The target is a PepSY domain-containing protein from Roseobacteraceae.

Target sequence: MSKLLLSTAAVLMLAAPAFAEDMKCNVPDQTTWMSQEDLTTMYVEQGYEVKNIKIDEGCYEIYGIDANGERVEIYVDPVTGIPVDAMSEESSDS

Starting nanobody, numbered sequentially along the chain: QVQLVESGGGLVQAGGSLRLSCAASGSISSVHAAGWYRQAPGKQRELVAAINSHNVMDYADSVKGRFTLSRDNAKNTVYLQMNSLKPEDTAVYYCNVFYNGQYWGQGTQVTVSS

Modelled complex:
């Protein structure tokens, strides 16, 4: 009879608690996302050179070169393509 | 080319409401996206809400259910209705549009007192 008590499965390592709260973006319905082609076009028009786009933390993450020639990694809202943070203070490899 | 003018900020008690407006001086009928950012003292400017060219909206988790974004293309205006305001919503709010470049408003201060 004890087999029924495994519901500690509820503890379910189910990553549930981290999913929505720790991610930068939380848009699970991917039918609303921009295509990567459209996202690339949007940023190339801004003077970026887009090298790659990945999905990370629920966002698109753009890898590329900005208009100043510096390498960048930009997390963008996957629905709108707008950066989720106005960022970039680091730049420093000291 | 596009100038953005925000209005509607101010001081409000916790639990109160404010409505921000962002009026564009040029056409924004075909922008890729429009949205609102906010920046609290000592923090990075963060995206609060955005709407794409198909009127699909996305919100930061911290404001979902409390803030409502809308767009009136006939008036070239984007609105942010902010309800159930909390002290942690205190920030300068910036309008942003993405159309052949990013365009920023001057910012409007929102202060929520407890």

All structures and binding outcomes described here are predicted by computation, and none has been measured in an experiment.

The mutant Ala33→Lys/Ile51→Tyr/Asp58→Glu ranks lower than the starting design, which is the first running best. It cannot be placed reliably on the target, so explanations rest on the old contacts. Binder Ala33, in CDR1, lies against target Ile82, a nonpolar partner that may not suit a long, charged lysine. In CDR2, Ile51 only grazes target Thr80, and Asp58 sits close to target Asp77, a pairing of negative charges that glutamate would preserve.

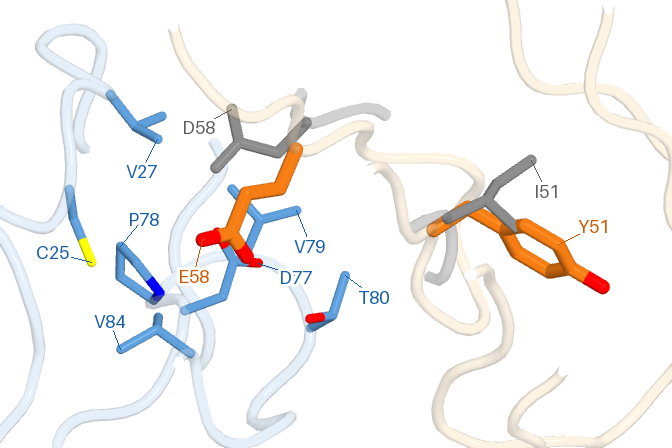
Asp58→Glu and Ile51→Tyr are laid onto the earlier pose near target Asp77, Val79 and Thr80, with old side chains gray, new ones orange and target residues blue. These views use one predicted model apiece and draw its polar contacts as dashes; the description keeps to bonds found in a majority of the models.

Ile51→Asp/Val56→Thr/Phe98→Tyr is predicted to weaken binding, and its pose is uncertain. Each change puts a polar group on a nonpolar side chain. In the running best, Val56 of CDR2 touches target Thr32 and Val79, while Phe98 of CDR3 rests against target Met42, Tyr43 and Gln46. Burying polar atoms without hydrogen-bond partners is costly, which is one possible explanation.

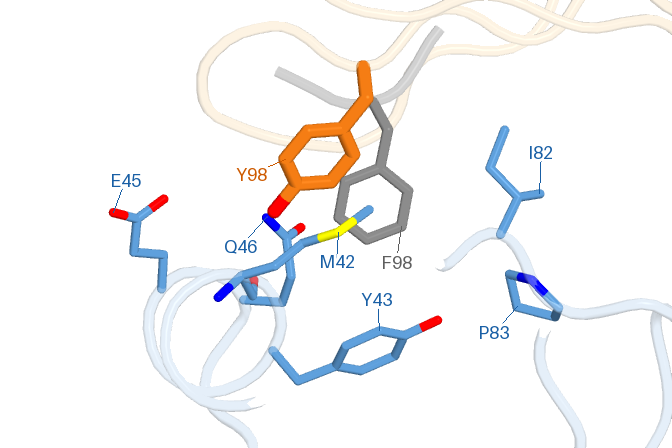
Phe98→Tyr is overlaid on the earlier pose beside target Met42, Tyr43 and Gln46.

With Gly35→Glu/Asn52→Pro/Asp58→Tyr, predicted affinity decreases. No dependable complex emerges. Asn52, in CDR2, normally hydrogen-bonds to the backbone of target Val79 and leans on target Thr80, and proline cannot supply that bond. Glutamate also brings bulk and charge to CDR1 position 35, at the margin of target Ile82, while tyrosine removes the charge facing target Asp77 but needs much more room.

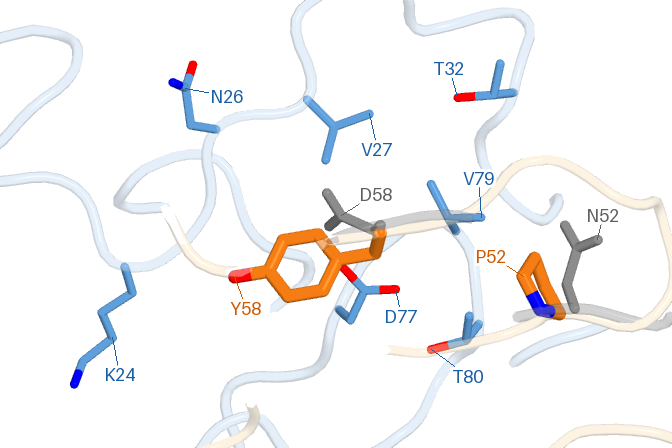
Asp58→Tyr and Asn52→Pro appear on the earlier pose with target Asp77, Val79 and Thr80.

Ala50→Ile/Asp58→Met/Gly101→Tyr ranks worse than the running best. All three side chains grow, and the mutant has no well-defined binding mode. Ala50 of CDR2 already touches target Thr80, so isoleucine may crowd it. Gly101 of CDR3 hydrogen-bonds to target Gln46 through its backbone, an arrangement that tyrosine could disturb. Removing the negative charge at binder position 58 is not enough in this combination.

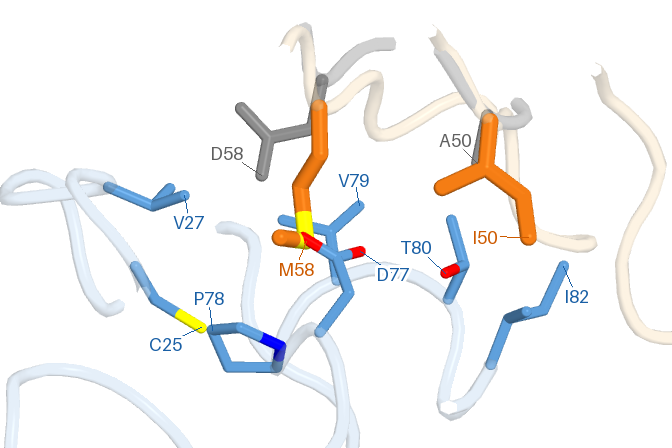
Asp58→Met and Ala50→Ile are superposed on the earlier pose near target Asp77, Thr80 and Ile82.

For Ala50→Pro/Asn96→Ala/Gln102→Arg, the predicted effect is negative, and the placement of the nanobody is unresolved. The CDR3 residues Asn96 and Gln102 have only marginal contact with target Ile82 and Pro83, respectively, so their contacts explain little. Proline restricts the backbone and removes an amide hydrogen, and might distort the part of CDR2 that meets target Thr80.

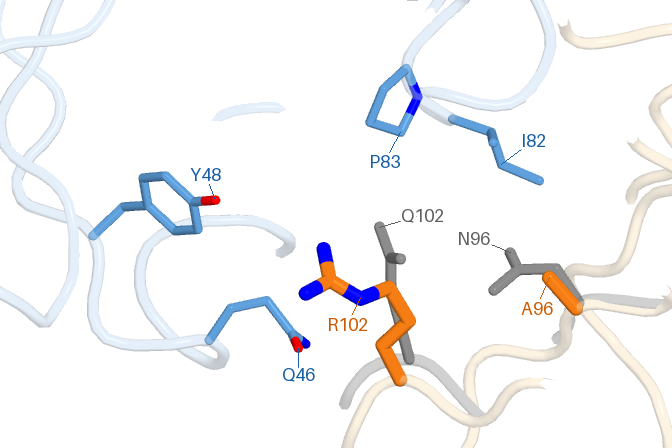
Gln102→Arg and Asn96→Ala are drawn on the earlier pose beside target Ile82 and Pro83.

Asn52→His/Asp58→Asn/Asn100→Arg ranks lower and yields no trustworthy pose. Histidine can donate a hydrogen bond, but its ring may not reach the backbone of target Val79 as binder Asn52 does. Asparagine at position 58 should relieve the repulsion from target Asp77, yet any such benefit is hidden here. The old Asn100, in CDR3, only brushes target Gln46.

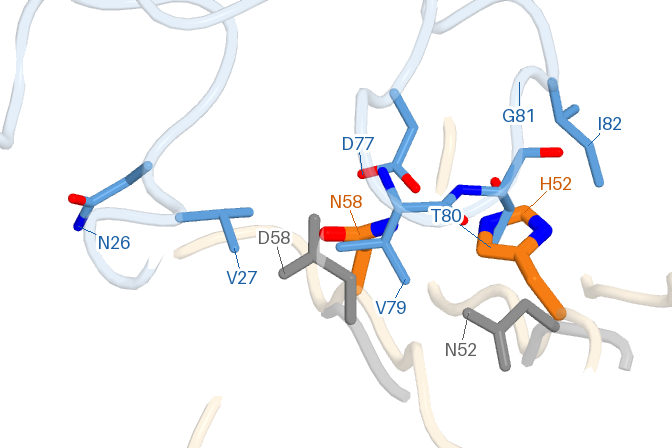
Asn52→His and Asp58→Asn are laid onto the earlier pose near target Asp77, Val79 and Thr80.

With Val56→Tyr/Asp58→Ser/Asn100→Arg, predicted affinity increases, and this mutant becomes the running best. Binder Ser58 hydrogen-bonds to target Asp77 and touches target Val79, so a small, neutral donor replaces a repelling charge. Tyr56 keeps the contact with target Thr32 but gives up Val79, and the backbone of Arg100 hydrogen-bonds to target Gln46. Binder Leu47 and Phe98 also gain contact with target Ile82, and binder Gln102 with target Pro83. Serine offers the clearest chemical rationale, although the three changes are not tested separately.

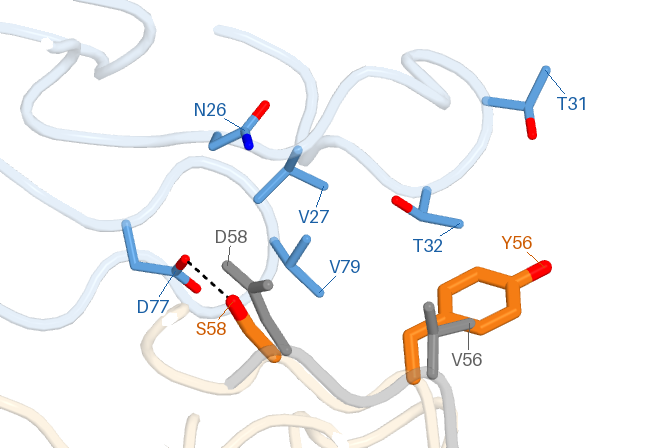
Asp58→Ser and Val56→Tyr are shown with target Thr32, Asp77 and Val79.

His32→Tyr/Tyr56→Ile/Phe98→Met ranks worse than the new running best. In CDR1, His32 touches target Met42 and hydrogen-bonds to target Glu45, whereas tyrosine here meets target Gln46 instead. Ile56 contacts target Thr80 in place of Thr32. Met98 retains target Tyr43 and Pro83 and adds Tyr48, but loses Met42, Gln46 and Ile82. A backbone hydrogen bond between framework Arg45 and target Ala86 also disappears. The loss of these polar links and of the Met42 contacts plausibly outweighs the gains.

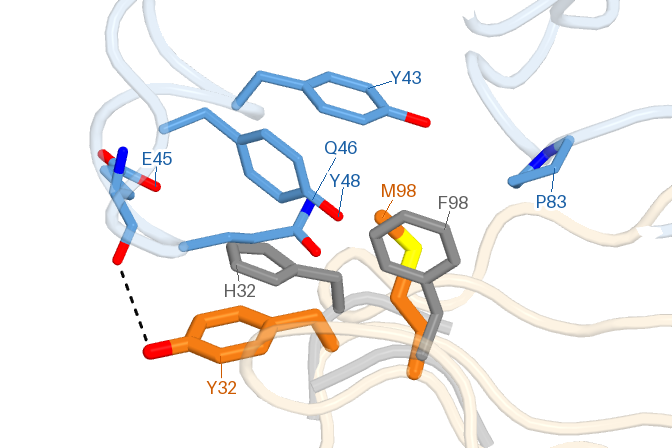
Phe98→Met and His32→Tyr are shown near target Tyr43, Glu45, Gln46 and Tyr48, with the old binder laid onto the new pose.

Asn52→Met/Asn96→Ala/Arg100→Tyr is predicted to weaken binding greatly, and no reliable arrangement is found. Methionine cannot reproduce the hydrogen bond from binder Asn52 to the backbone of target Val79. Arg100 bonds to target Gln46 through its backbone, which tyrosine could in principle do too, and Asn96 is peripheral to target Ile82. Position 52 is therefore the most natural suspect, though unproven.

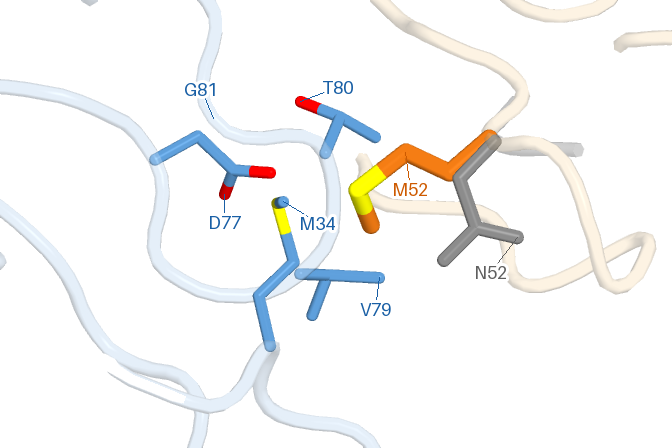
Asn52→Met is overlaid on the earlier pose near target Val79, Thr80 and Gly81.

The mutant Phe98→Leu/Tyr99→Leu/Gly101→Arg ranks higher, and these CDR3 changes are carried forward. The contacts do not explain the gain. Phenylalanine reaches target Met42, Tyr43, Gln46, Ile82 and Pro83, while the smaller Leu98 keeps only Met42. Binder position 99 remains at the fringe of target Gln46, Arg101 loses the backbone hydrogen bond that glycine makes to that residue, and binder Ala50 loses contact with target Ile82. A longer list of contacts does not necessarily mean stronger predicted binding.

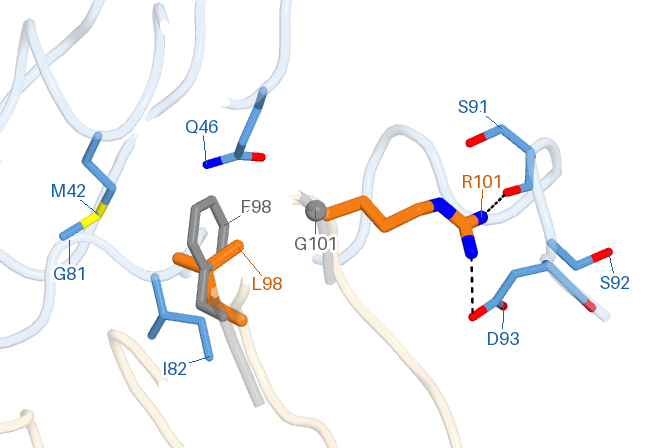
Phe98→Leu and Gly101→Arg are shown with target Met42, Gln46 and Ile82.

For His32→Tyr/Asn55→Gly/Leu98→Ser, the predicted effect is strongly negative. The pose becomes uncertain. Both binder His32 and Leu98 touch Met42 on a target helix, and His32 also bonds to target Glu45. Small, polar serine would cover the methionine less well than leucine does. Asn55 has no persistent target contact, so glycine would presumably act through the flexibility of CDR2.

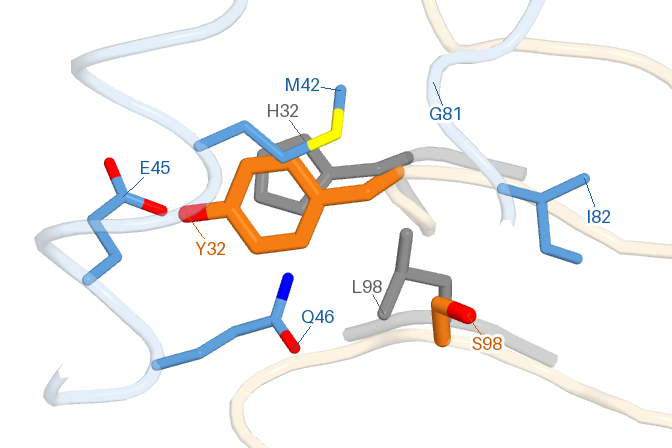
His32→Tyr and Leu98→Ser appear on the earlier pose beside target Met42, Glu45 and Gln46.

Ser58→Ile/Leu98→Glu/Gln102→His ranks far lower than the running best and lacks a credible docked structure. Isoleucine removes the hydroxyl that bonds to target Asp77, and glutamate puts a charge where leucine meets the nonpolar target Met42. Either mismatch could be costly. The part played by histidine, which replaces a glutamine resting on target Pro83, cannot be separated from them.

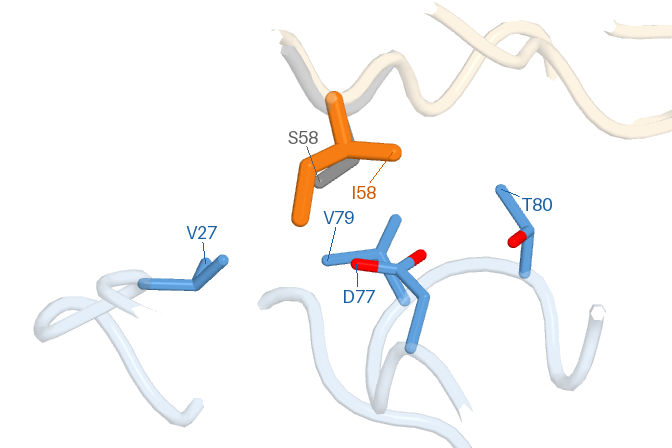
Ser58→Ile is superposed on the earlier pose near target Val27, Asp77 and Val79.

His32→Tyr/His54→Glu/Gln102→His is predicted to strengthen binding and becomes the running best. Binder Tyr32 preserves the contact with target Met42 and the hydrogen bond to Glu45, and now also lies against that glutamate. His102 touches target Ile82 instead of Pro83, while CDR2 position 54 has no lasting contact before or after. Binder Leu98 gains target Gln46, although framework Tyr37 and Trp104 lose target Ala86. Tyr32 and His102 each appeared in lower-ranking mutants, always alongside a change at position 98, so their value may depend on keeping leucine there.

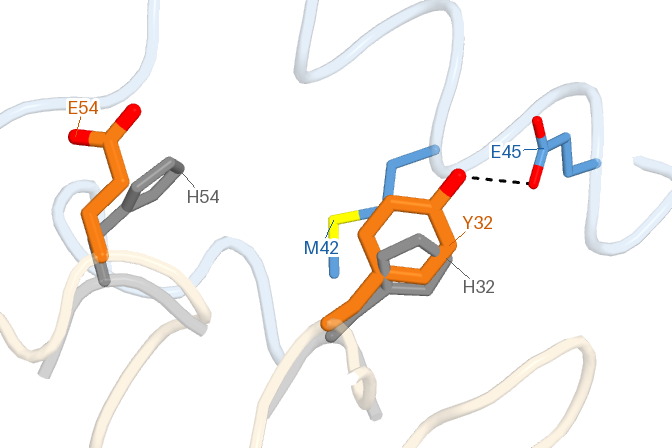
His32→Tyr and His54→Glu are shown with target Met42 and Glu45.

With Ala50→Val/Leu98→Pro/Arg100→Pro, predicted affinity decreases and the nanobody adopts a different pose. Val50 retains alanine's contacts with target Thr80 and Ile82. Pro98 keeps target Ile82 but loses Met42 and Gln46, and position 100 stays marginal to target Gln46. The two prolines may reshape CDR3 and draw it away from the target helix.

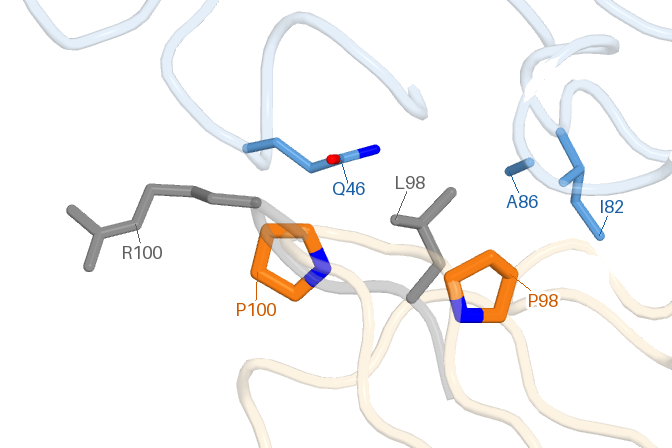
Leu98→Pro and Arg100→Pro are shown near target Gln46, Ile82 and Ala86, with the old binder laid onto the new pose.

Tyr32→Gln/Asn52→Arg/Ser58→Asp ranks much worse, with no convincing placement on the target. Every change alters a hydrogen-bonding residue. Glutamine lacks the ring that lies against target Met42 and Glu45, arginine is probably too long to replace asparagine at the backbone of target Val79, and aspartate restores the negative charge beside target Asp77.

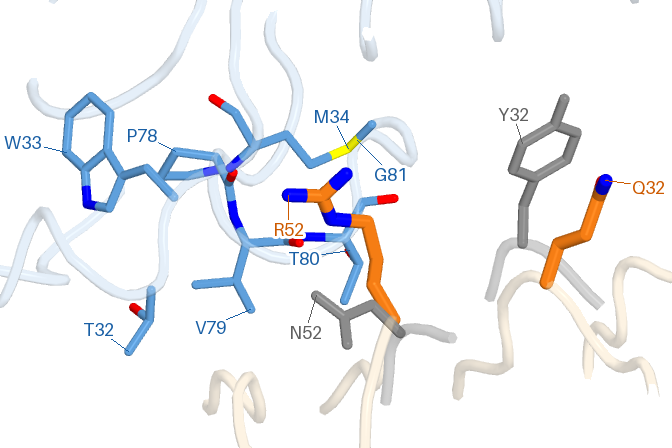
Asn52→Arg and Tyr32→Gln are laid onto the earlier pose near target Met34, Val79 and Thr80.

Ala33→Leu/Ala50→Leu/Asn52→Tyr is predicted to weaken binding substantially. The complex is again poorly defined. Both binder alanines touch target Ile82, and Ala50 and Asn52 touch target Thr80. Leucine suits nonpolar partners chemically, but three larger side chains may hold this target loop too far away. Tyrosine is also unlikely to keep the bond to the backbone of target Val79.

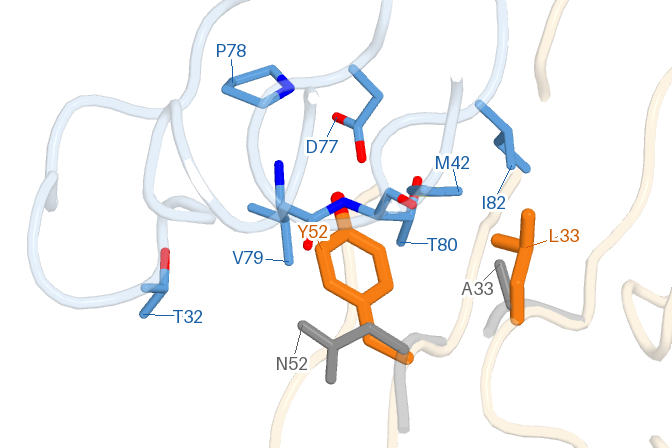
Asn52→Tyr and Ala33→Leu are overlaid on the earlier pose with target Val79, Thr80 and Ile82.

For Ser58→Asn/Leu98→Ser/His102→Tyr, predicted affinity decreases sharply and the pose shifts. Binder Asn58 hydrogen-bonds to target Thr32 instead of Asp77, still touching Val79. Ser98 keeps target Met42 and bonds to the backbone of Thr80, but loses Gln46 and Ile82. Tyr102 extends from target Ile82 to Pro83 and Ala86. Binder Tyr32 trades its packing against target Glu45 for Met34 and Asp38, binder Ala33 moves from target Ile82 to Thr80, and framework Tyr37 loses its bond to the backbone of target Pro83. The new contacts apparently do not compensate for the displaced ones.

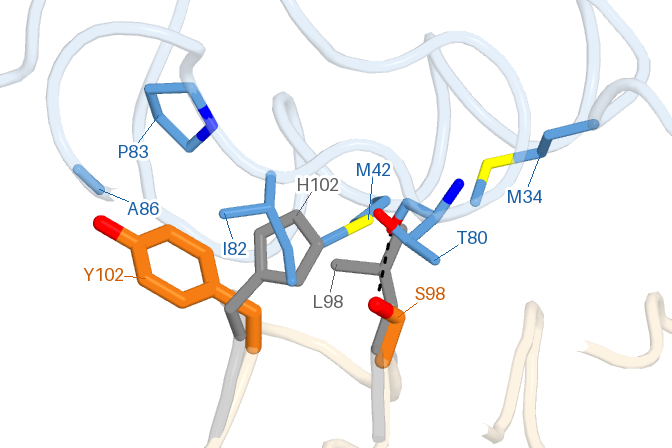
His102→Tyr and Leu98→Ser are shown near target Met42, Thr80, Ile82 and Pro83, with the old binder laid onto the new pose.

Ala50→Ser/Tyr56→Asn/Arg100→His ranks lower than the running best. Binder Ser50 keeps target Thr80 and Ile82 and adds a hydrogen bond to Thr80. However, Asn56 only skims target Thr32, Val79 and Thr80, whereas tyrosine sits firmly against Thr32, and binder Ala33 loses target Ile82. Position 100 remains peripheral to target Glu45 and Gln46. The lost packing may cost more than the hydrogen bond returns.

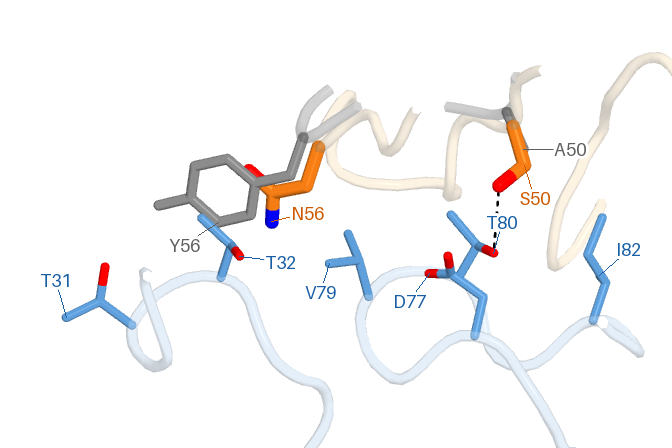
Ala50→Ser and Tyr56→Asn are shown with target Thr32, Val79, Thr80 and Ile82.

The best design overall carries His32→Tyr/His54→Glu/Val56→Tyr/Asp58→Ser/Phe98→Leu/Tyr99→Leu/Asn100→Arg/Gly101→Arg/Gln102→His. It ranks far higher than the starting nanobody, and its interface is predicted with moderate confidence.

Final sequence: QVQLVESGGGLVQAGGSLRLSCAASGSISSVYAAGWYRQAPGKQRELVAAINSENYMSYADSVKGRFTLSRDNAKNTVYLQMNSLKPEDTAVYYCNVLLRRHYWGQGTQVTVSS

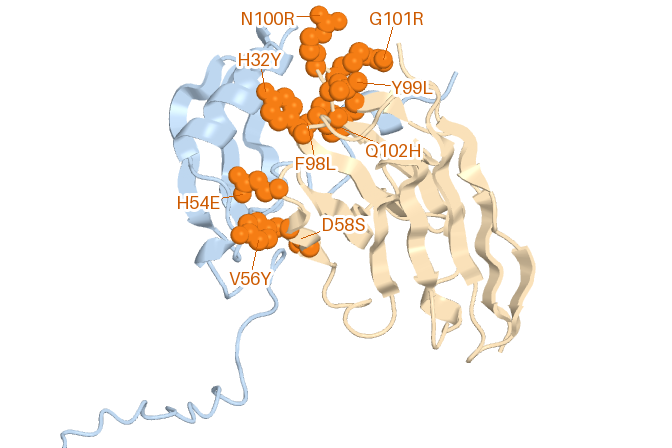
The whole final complex is shown with the target pale blue, the binder pale orange and the side chains that differ from the start as orange spheres.

The predictions favor a binder that fits closely along the target loop from Asp77 to Met87, although no change was tested alone. Target Ile82 is the nonpolar center, met by binder Ala33, Tyr37, Leu47, Ala50, Leu98 and His102. Unchanged framework residues secure the site: Tyr37, Leu47 and Arg45 hydrogen-bond to the backbone of target Pro83, Val84 and Ala86, respectively, Trp104 touches target Met87, and Asp61 and Lys64 bond to target Asn26.

In CDR2, the favored residues are asparagine at 52 for the backbone of target Val79, tyrosine at 56 against target Thr32, and a small, neutral donor, serine, at 58 for target Asp77. At the helix bearing target Met42, Glu45 and Gln46, the predictions favor nonpolar leucine at binder position 98 and a hydrogen-bonding ring such as tyrosine at 32. The contacts give little guidance on binder positions 54 and 99 to 101. The features to avoid, judging from the lower-ranking mutants, are anything larger than alanine at binder positions 33 and 50, replacement of Asn52, negative charge or bulk at 58, and a polar residue or proline at 98.